Target, a YdhG-like domain-containing protein: MAKTNYQTIDEYHQAFSGETLARMQIIRKIIHETAPGATEAISYQIPCFKYHGYLIYYCAFPKHISLSHPYSEAFWEHFRNNLAEYKTSKAVIQFPMNKPLPETLIKEIIAFRKKENEEKQANKKK

Starting minibinder, 79 residues: MEEFKRDLKEKLKGYYAKYGYGKGVDAENVDPADIAEMQRIMIETLRKYKDQIPEEDVATLFSFASDPDMLLNFLRSIN

Predicted complex (target, then binder):
């Protein structure tokens, strides 16, 4: 049992080192750069970003970092080919430590999610 | 949500004792039959309590249940 009570992404990151930490720092930076105004949180004891609702989760595993959200069908239609080399499930994309972190692809994923949340928010105001 | 977590933890207490809750435990290190049973229990428990859980969190929790690594991470997070 991990006796954890993370309050911030900084606290979560402190539990890691080396390549895992470096990659999470890159992902965190990409999210802030791509979605200015997104806020940090801890949800389910993992890093969470909010931007008009849940934007994205990430978390570390021994051999990969997962980028998670209940991704829409439109998301998968858009990214299917670009994600073919990565292990995926309906809500998870795995970025293995033995491959370069695809920073441009991650930026595109965050931009797509940001737009989905903006469109959903605009529809509520109508 | 608190009733959901409490009920789930009680139903899974044997698995918590068996596997512990170390950071980064990979699904490869858990008996596949135990993964399947944990998934079944979480899904049934989610259905029981979903009206007490915010809709966005319901969607997230169902998605976590469907991925063994995210399932294990969630179960550790609520202990």
């Amino acid at each position: 049992m991990a006796k954890t009570n993370y309050q911030t992404i900084d606290e979560y990151h402190q539990a890691f080192s080396g390549e895992t930490l470096a990659r999470m720092q890159i992902i965190r930076k990409i999210i802030h750069e791509t979605a200015p105004g997104a806020t940090e949180a801890i949800s389910y004891q993992i890093p969470c970003f909010k931007y008009h609702g849940y934007l994205i989760y990430y978390c570390a595993f021994p051999k990969h970092i997962s980028l998670s959200h209940p991704y829409s069908e439109a998301f998968w239609e858009h990214f299917r080919n670009n994600l073919a080399e990565y292990k995926t499930s309906k809500a998870v994309i795995q970025f293995p430590m033995n491959k370069p972190l695809p920073e441009t692809l991650i930026k595109e994923i965050i931009a797509f999610r940001k737009k989905e949340n903006e469109e959903k928010q605009a529809n509520k105001k109508k | 949500m608190e009733e959901f977590k409490r009920d789930l933890k009680e139903k899974l207490k044997g698995y918590y004792a068996k596997y512990g809750y170390g950071k980064g435990v990979d699904a490869e290190n858990v008996d596949p039959a135990d993964i399947a049973e944990m998934q079944r229990i979480m899904i049934e428990t989610l259905r029981k309590y979903k009206d007490q859980i915010p809709e966005e969190d319901v969607a997230t929790l169902f998605s976590f249940a469907s991925d063994p690594d995210m399932l294990l991470n969630f179960l550790r997070s609520i202990n």

The site lay across the target's strands and adjoining loops, and was rich in aromatic side chains. Binder helix 3 set Thr60, Leu61 and Phe64 against target Tyr44, with Phe74 joining them from helix 4. Nearby, binder Glu56 hydrogen-bonded to the backbone of target Tyr54, and binder Asp57 to target Tyr44 and Tyr54. Helix 4 covered target Phe61 with Asp69, Met70 and Asn73, while binder Asp67, between the helices, reached target Ser89 and Val92.

All structures and outcomes here were computed, and none was measured. Each step made substitutions in the template, meaning the best binder design up to that point.

## Step 1: Y21V and A59M

Per the model, Y21V with A59M probably left recognition of the target intact. Binder Met59 rested on target Pro70, which alanine had only grazed, and Val21 gave up a marginal contact with target Met1. Elsewhere, binder Arg76 reached target Thr4, while binder Asp67 lost its hydrogen bond to target Ser89. The template stayed as it was.

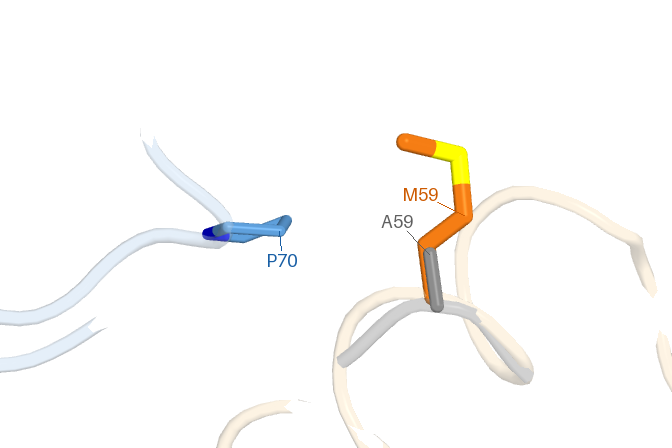
A59M beside target Pro70, with the old side chain gray, the new one orange and the target blue. Each close-up shows one of several predicted models, with close polar atoms joined by dashes; the discussion ignores those that don't recur across predictions.

## Step 2: M1W and Y21F

M1W with Y21F was predicted to weaken binding and was dropped. Binder Trp1 brushed target Tyr44 much as methionine had, and Phe21 lost the tyrosine's faint contact with target Met1. Such peripheral contacts did not explain the decline.

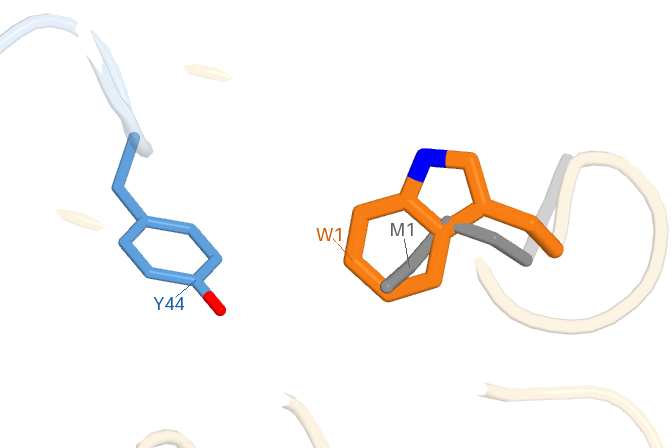
M1W with target Tyr44.

## Step 3: E28Q, D57L and F74I

E28Q, D57L and F74I amounted to a probable impairment in the model. Binder Leu57 still lay against target Tyr44 but could not make the aspartate's hydrogen bonds to Tyr44 and Tyr54. Binder Ile74 also stayed on target Tyr44, now without a ring, and Gln28 lost a glancing contact with target Lys63. Either the polar or the aromatic loss may have mattered. None of the three was kept.

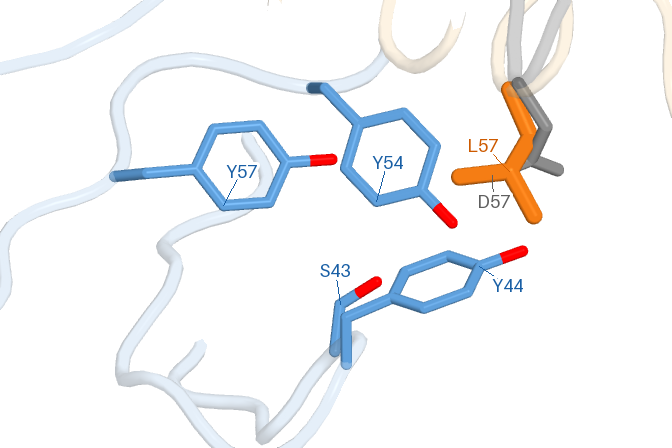
D57L among target Ser43, Tyr44, Tyr54 and Tyr57.

## Step 4: K23M, G24V and D57G

With K23M, G24V and D57G, predicted binding came out about equal to that of the template, which was retained. The two loop substitutions shed only marginal contacts. Binder Gly57 lost the hydrogen bonds to target Tyr44 and Tyr54, suggesting that these were dispensable here and that their loss alone was a poor explanation for step 3.

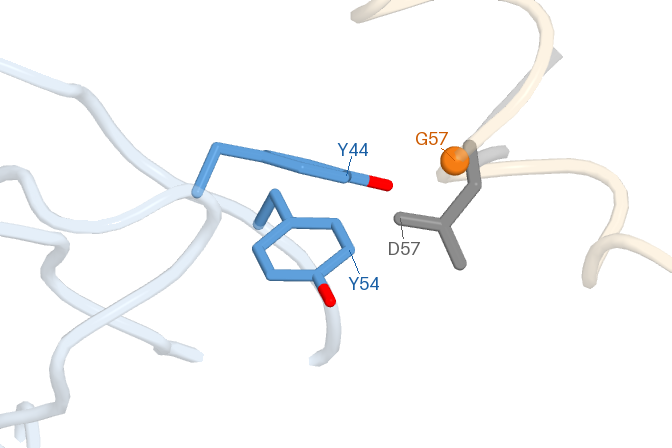
D57G with target Tyr44 and Tyr54.

## Step 5: E56M and S63Y

With E56M and S63Y, modelled engagement of the target waned. Binder Met56 stayed on target Tyr54 but lost the backbone hydrogen bond, and neighbouring Asp57 let go of that tyrosine too. Binder Tyr63 extended past the serine's partner, target Pro70, to Lys90 and Ala91. The added surface apparently failed to repay the lost polar contacts, or was itself unwelcome. The pair was set aside.

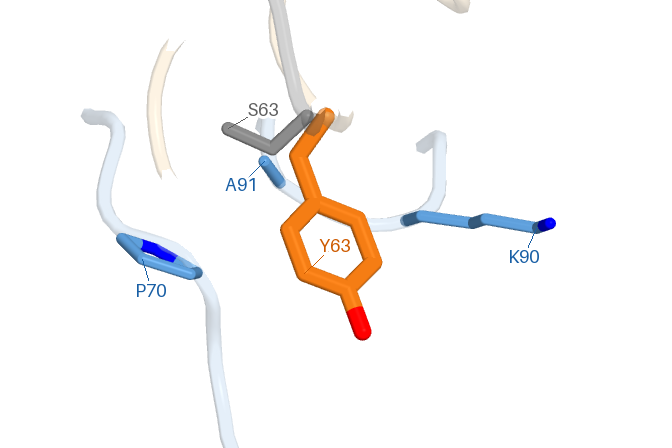
S63Y with target Pro70, Lys90 and Ala91.

## Step 6: G22E, D67L and F74Y

For G22E, D67L and F74Y, the computed verdict was a loss, so the template stood. Binder Leu67 touched target Ser89 and Val92 but lacked the aspartate's hydrogen bond to Ser89. Binder Tyr74 remained on target Tyr44, and Glu22 just reached target Ala2. Binder Glu56 and Ser63 also lost contacts, which hinted at a shift in how helix 3 sat, though no single substitution could be blamed.

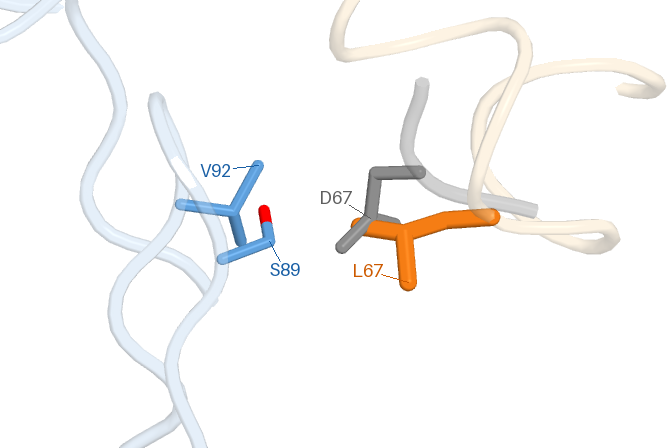
D67L beside target Ser89 and Val92.

## Step 7: A59V and T60I

According to the model, A59V with T60I probably preserved recognition of the target. Binder Val59 settled onto target Pro70. Binder Ile60 kept the threonine's contact with target Tyr57 and traded Tyr44 for Tyr54 and Pro70. This stretch of helix 3 seemed to accept branched hydrophobic side chains without profiting from them, and the template was unchanged.

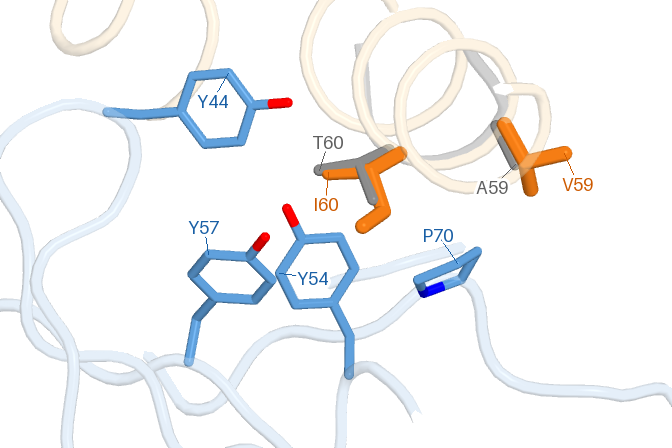
T60I and A59V with target Tyr44, Tyr54, Tyr57 and Pro70.

## Step 8: F64K and N79F

F64K with N79F was predicted to weaken binding severely and was discarded. The variant could not be placed reliably, so its contacts were unknown. In the template, binder Phe64 lay against target Tyr44, whereas Asn79 had no lasting partner. Putting a charge into that aromatic patch was the likelier cause, although it was not tested alone.

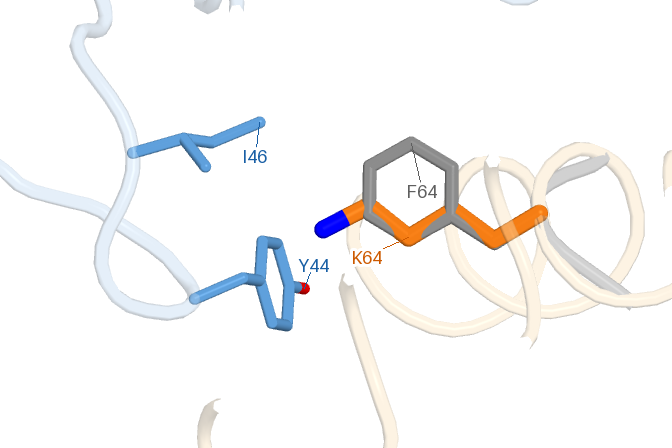
F64K overlaid on the template's pose, with target Tyr44 and Ile46.

## Step 9: K23H and E56D

K23H with E56D was a probable wash in the model and was not carried forward. The shorter binder Asp56 still touched target Tyr54, losing the backbone hydrogen bond but forming a salt bridge with target Lys120. One polar interaction may have stood in for the other. Binder His23, like the lysine, only skimmed the target.

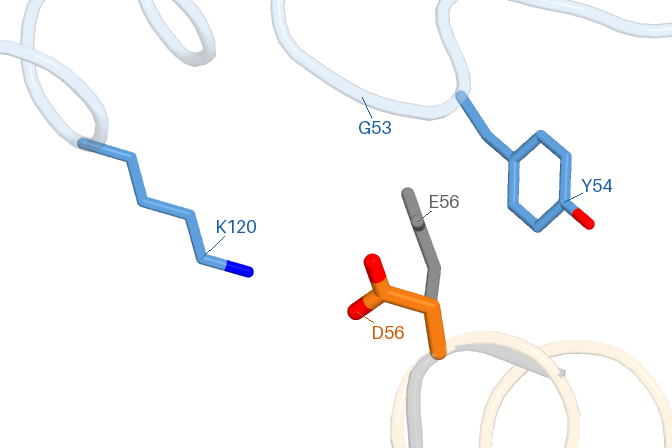
E56D with target Gly53, Tyr54 and Lys120.

## Step 10: Y21L and D26N

With Y21L and D26N, predicted binding came out stronger, and this variant became the template. The local contacts explained little: binder Leu21 no longer brushed target Met1, and Asn26 grazed target Pro62 as aspartate had. Farther off, binder Asp69 gained a hydrogen bond to target His64, while binder Asp67 lost its bond to target Ser89. The loop substitutions may have acted indirectly, by adjusting how the binder sat.

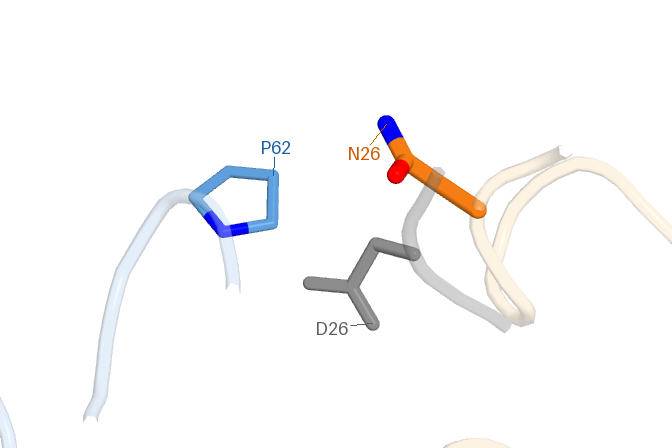
D26N beside target Pro62.

## Step 11: L61V and D69I

With L61V and D69I, modelled engagement fell sharply, leaving no dependable placement, and both were rejected. Binder Leu61 had rested on target Tyr44, which valine might struggle to reach. Binder Asp69 had touched target Phe61 and hydrogen-bonded to His64, a bond the isoleucine side chain could not supply. Both aromatic patches may therefore have been disturbed at once.

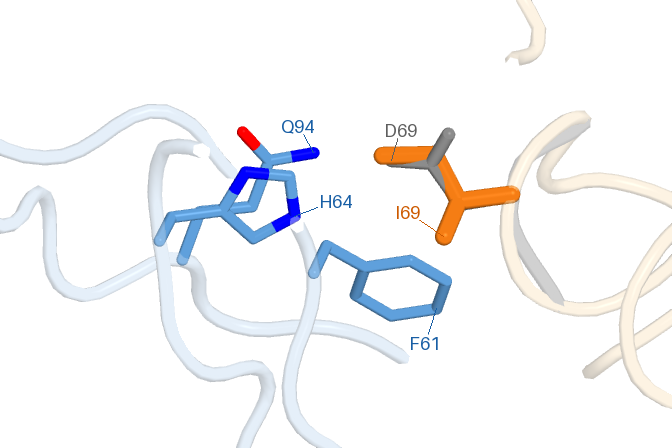
D69I overlaid on the template's pose, with target Phe61, His64 and Gln94.

## Step 12: M1L, K23L and A59L

The computed verdict on M1L, K23L and A59L was a loss, and the template stood. Binder Leu59 lay on target Pro70, as alanine already did in this template. Binder Leu23 met target Met1 more loosely than lysine had, and Leu1 lost a faint contact with target Tyr44. These small differences offered no clear cause.

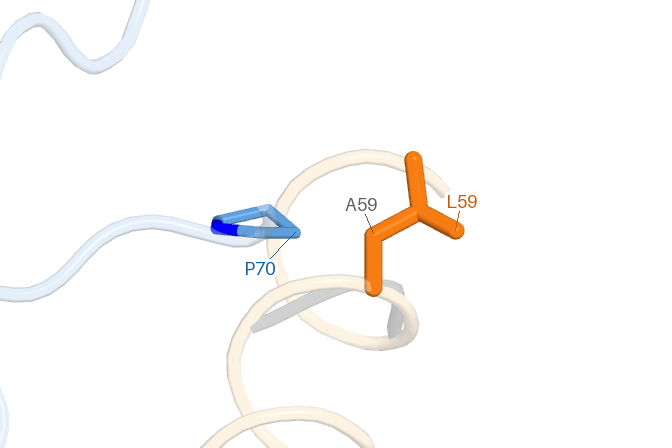
A59L beside target Pro70.

## Step 13: M1W, E56L and D57I

Per the model, M1W, E56L and D57I probably impaired recognition greatly, and none was kept. Binder Trp1 remained peripheral, but Leu56 and Ile57 lost the acidic pair's hydrogen bonds to target Tyr44 and Tyr54. Binder Thr60 also left target Tyr57, and binder Asp69 lost its bond to target His64. Making both acids hydrophobic may have unseated helix 3, at a cost that a new salt bridge from binder Glu28 to target Lys63 did not offset.

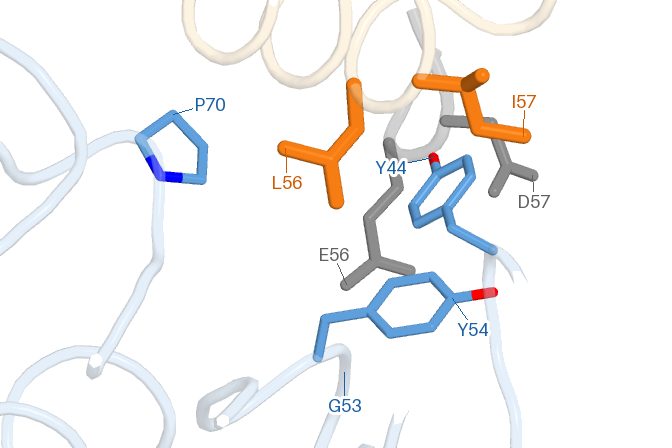
E56L and D57I with target Tyr44, Gly53, Tyr54 and Pro70.

## Step 14: S63F, D69M and S77M

S63F, D69M and S77M were predicted to weaken binding drastically and were dropped. No trustworthy complex emerged. In the template, binder Ser63 had met target Pro70, Asp69 had bonded to target His64, and Ser77 had sat against target Tyr44 and Gln45. Replacing these compact polar residues with larger hydrophobic ones plausibly combined crowding with a lost hydrogen bond.

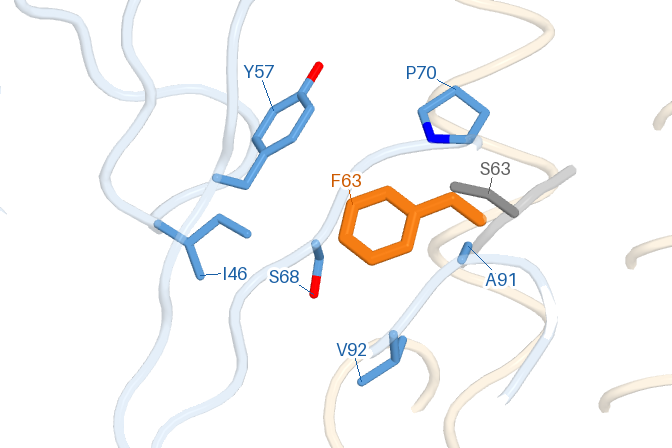
S63F overlaid on the template's pose, with target Ile46, Tyr57, Ser68, Pro70, Ala91 and Val92.

## Step 15: K23N, N26D and D57E

K23N, N26D and D57E probably made no net difference in the model, and the template was retained. Binder Glu57 kept the hydrogen bond to target Tyr44 and touched Tyr54 without bonding. Binder Asn23 loosened the contact with target Met1, and Asp26 still grazed target Pro62. Restoring that aspartate at no evident cost hinted that Leu21 had mattered more in step 10, though the accompanying substitutions left this uncertain.

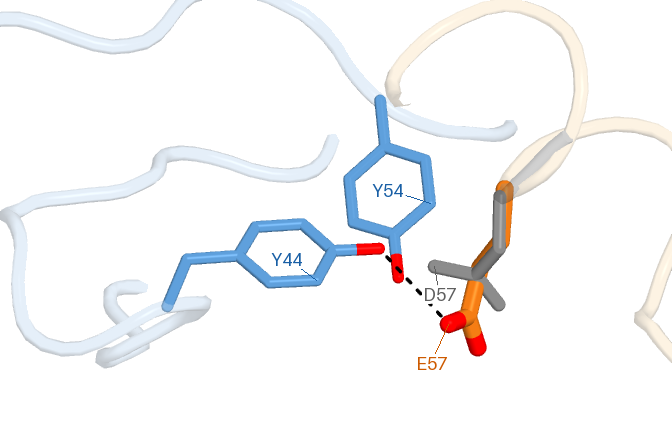
D57E with target Tyr44 and Tyr54.

## Step 16: N73S and S77E

With N73S and S77E, predicted engagement dropped steeply, and the pair was set aside. Binder Ser73 lost the asparagine's light contacts with target Tyr44, Ile46 and Cys59. Binder Glu77 held target Gln45 but no longer Tyr44. The contact changes were modest for so large an effect; the cost of stripping water from a new carboxylate may have contributed.

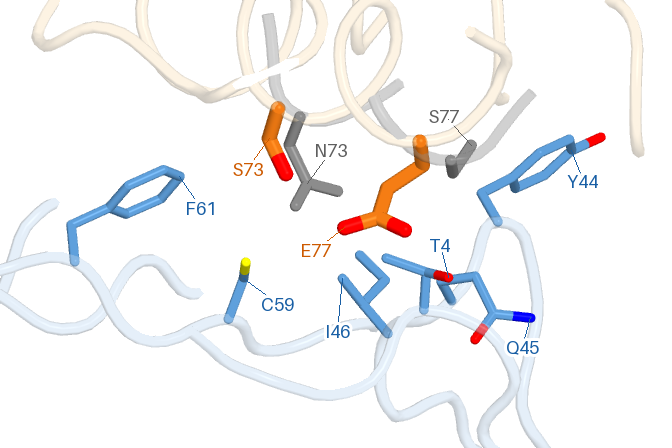
S77E and N73S with target Thr4, Tyr44, Gln45, Ile46, Cys59 and Phe61.

## Step 17: D67F and D69Q

For D67F with D69Q, the computed verdict was a heavy loss, with no reliable binding position, and neither was kept. Binder Asp67 had lain against target Val92, and Asp69 against target Phe61 and His64. Glutamine could in principle still hydrogen-bond, so the length or charge of Asp69 may have mattered. The bulk of Phe67 was an equally possible cause.

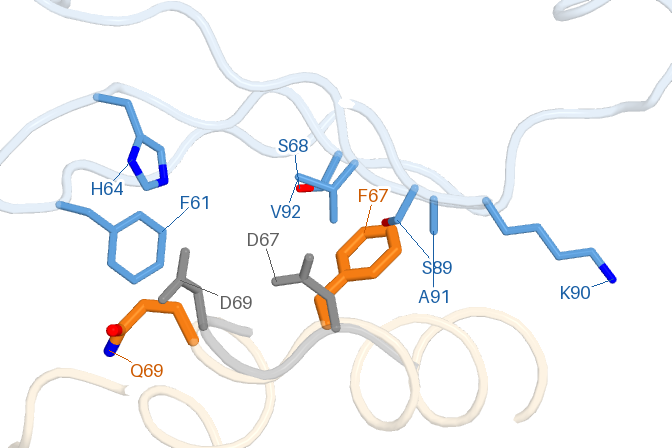
D67F and D69Q overlaid on the template's pose, with target residues including Phe61, His64, Ser89 and Val92.

## Step 18: D57A and S77M

According to the model, D57A with S77M probably impaired recognition severely, so the template stood. Binder Ala57 lost the hydrogen bonds to target Tyr44 and Tyr54. Binder Met77 kept target Gln45 but left Tyr44 for Thr4 and Tyr6, and binder Asp69 lost its bond to target His64. Since glycine had been tolerated at binder position 57, albeit in the earlier template, suspicion fell more on the long side chain at 77.

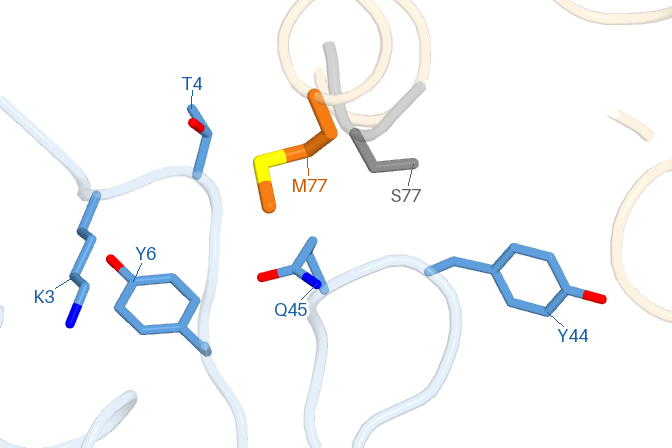
S77M with target Lys3, Thr4, Tyr6, Tyr44 and Gln45.

## Step 19: K23N, S63G and I78L

K23N, S63G and I78L were predicted to improve binding greatly, and all three entered the template. Binder Gly63 gave up the serine's contact with target Pro70 and lightly met Ala91 and Val92. Hydrogen bonds appeared from binder Ser66 to target Ser89 and from binder Asp67 to target Gln94, while binder Asp69 now touched target His64 without bonding.

Removing the side chain at 63 may have let the end of helix 3 settle closer. Binder Asn23 only grazed target Met1, and Leu78, like isoleucine, had no lasting target contact. That made S63G the most plausible contributor, although no variant isolated it.

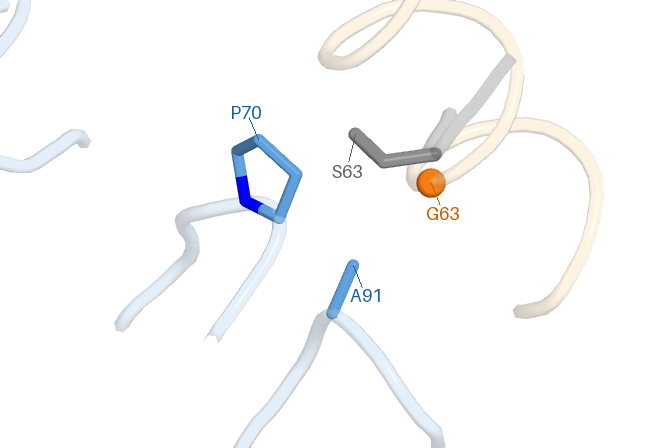
S63G beside target Pro70 and Ala91.

## The final design

The best design came from step 19. It carried Y21L, K23N, D26N, S63G and I78L, and was predicted to bind far better than the start, with a confidently modelled interface.

Final sequence: MEEFKRDLKEKLKGYYAKYGLGNGVNAENVDPADIAEMQRIMIETLRKYKDQIPEEDVATLFGFASDPDMLLNFLRSLN

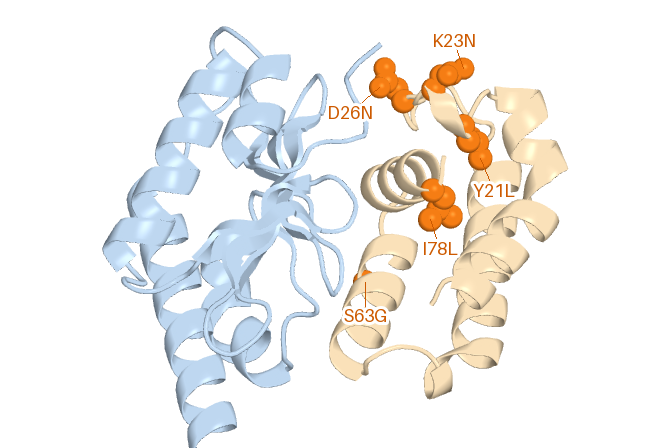
The final complex, with the target pale blue, the binder pale orange and side chains that differ from the start as orange spheres.

## What this target wanted from a binder

The predictions favored a hydrophobic centre, with binder Thr60, Leu61, Phe64 and Phe74 around target Tyr44, and binder Met70 on target Cys59, Phe61 and Val92. Compact polar residues bordered it: binder Ser66 and Asp67 bonded to target Ser89 and Gln94, Asp69 and Asn73 lay on target Phe61, and Ser77 met target Gln45. On the binder, glycine at 63 accompanied the largest gain, and either acid served at 56. Position 57 tolerated glutamate or glycine, 59 valine or methionine, and 60 isoleucine.

The predictions disfavored binders with aromatics at 63, lysine at 64, bulky hydrophobic residues at 56, 57 or 67, long side chains at 77, or any tested replacement of Asp69. Because substitutions always came in groups, each of these preferences remained an inference. Overall, they favored keeping the aromatic packing and surrounding it with small or polar residues over adding more hydrophobic bulk.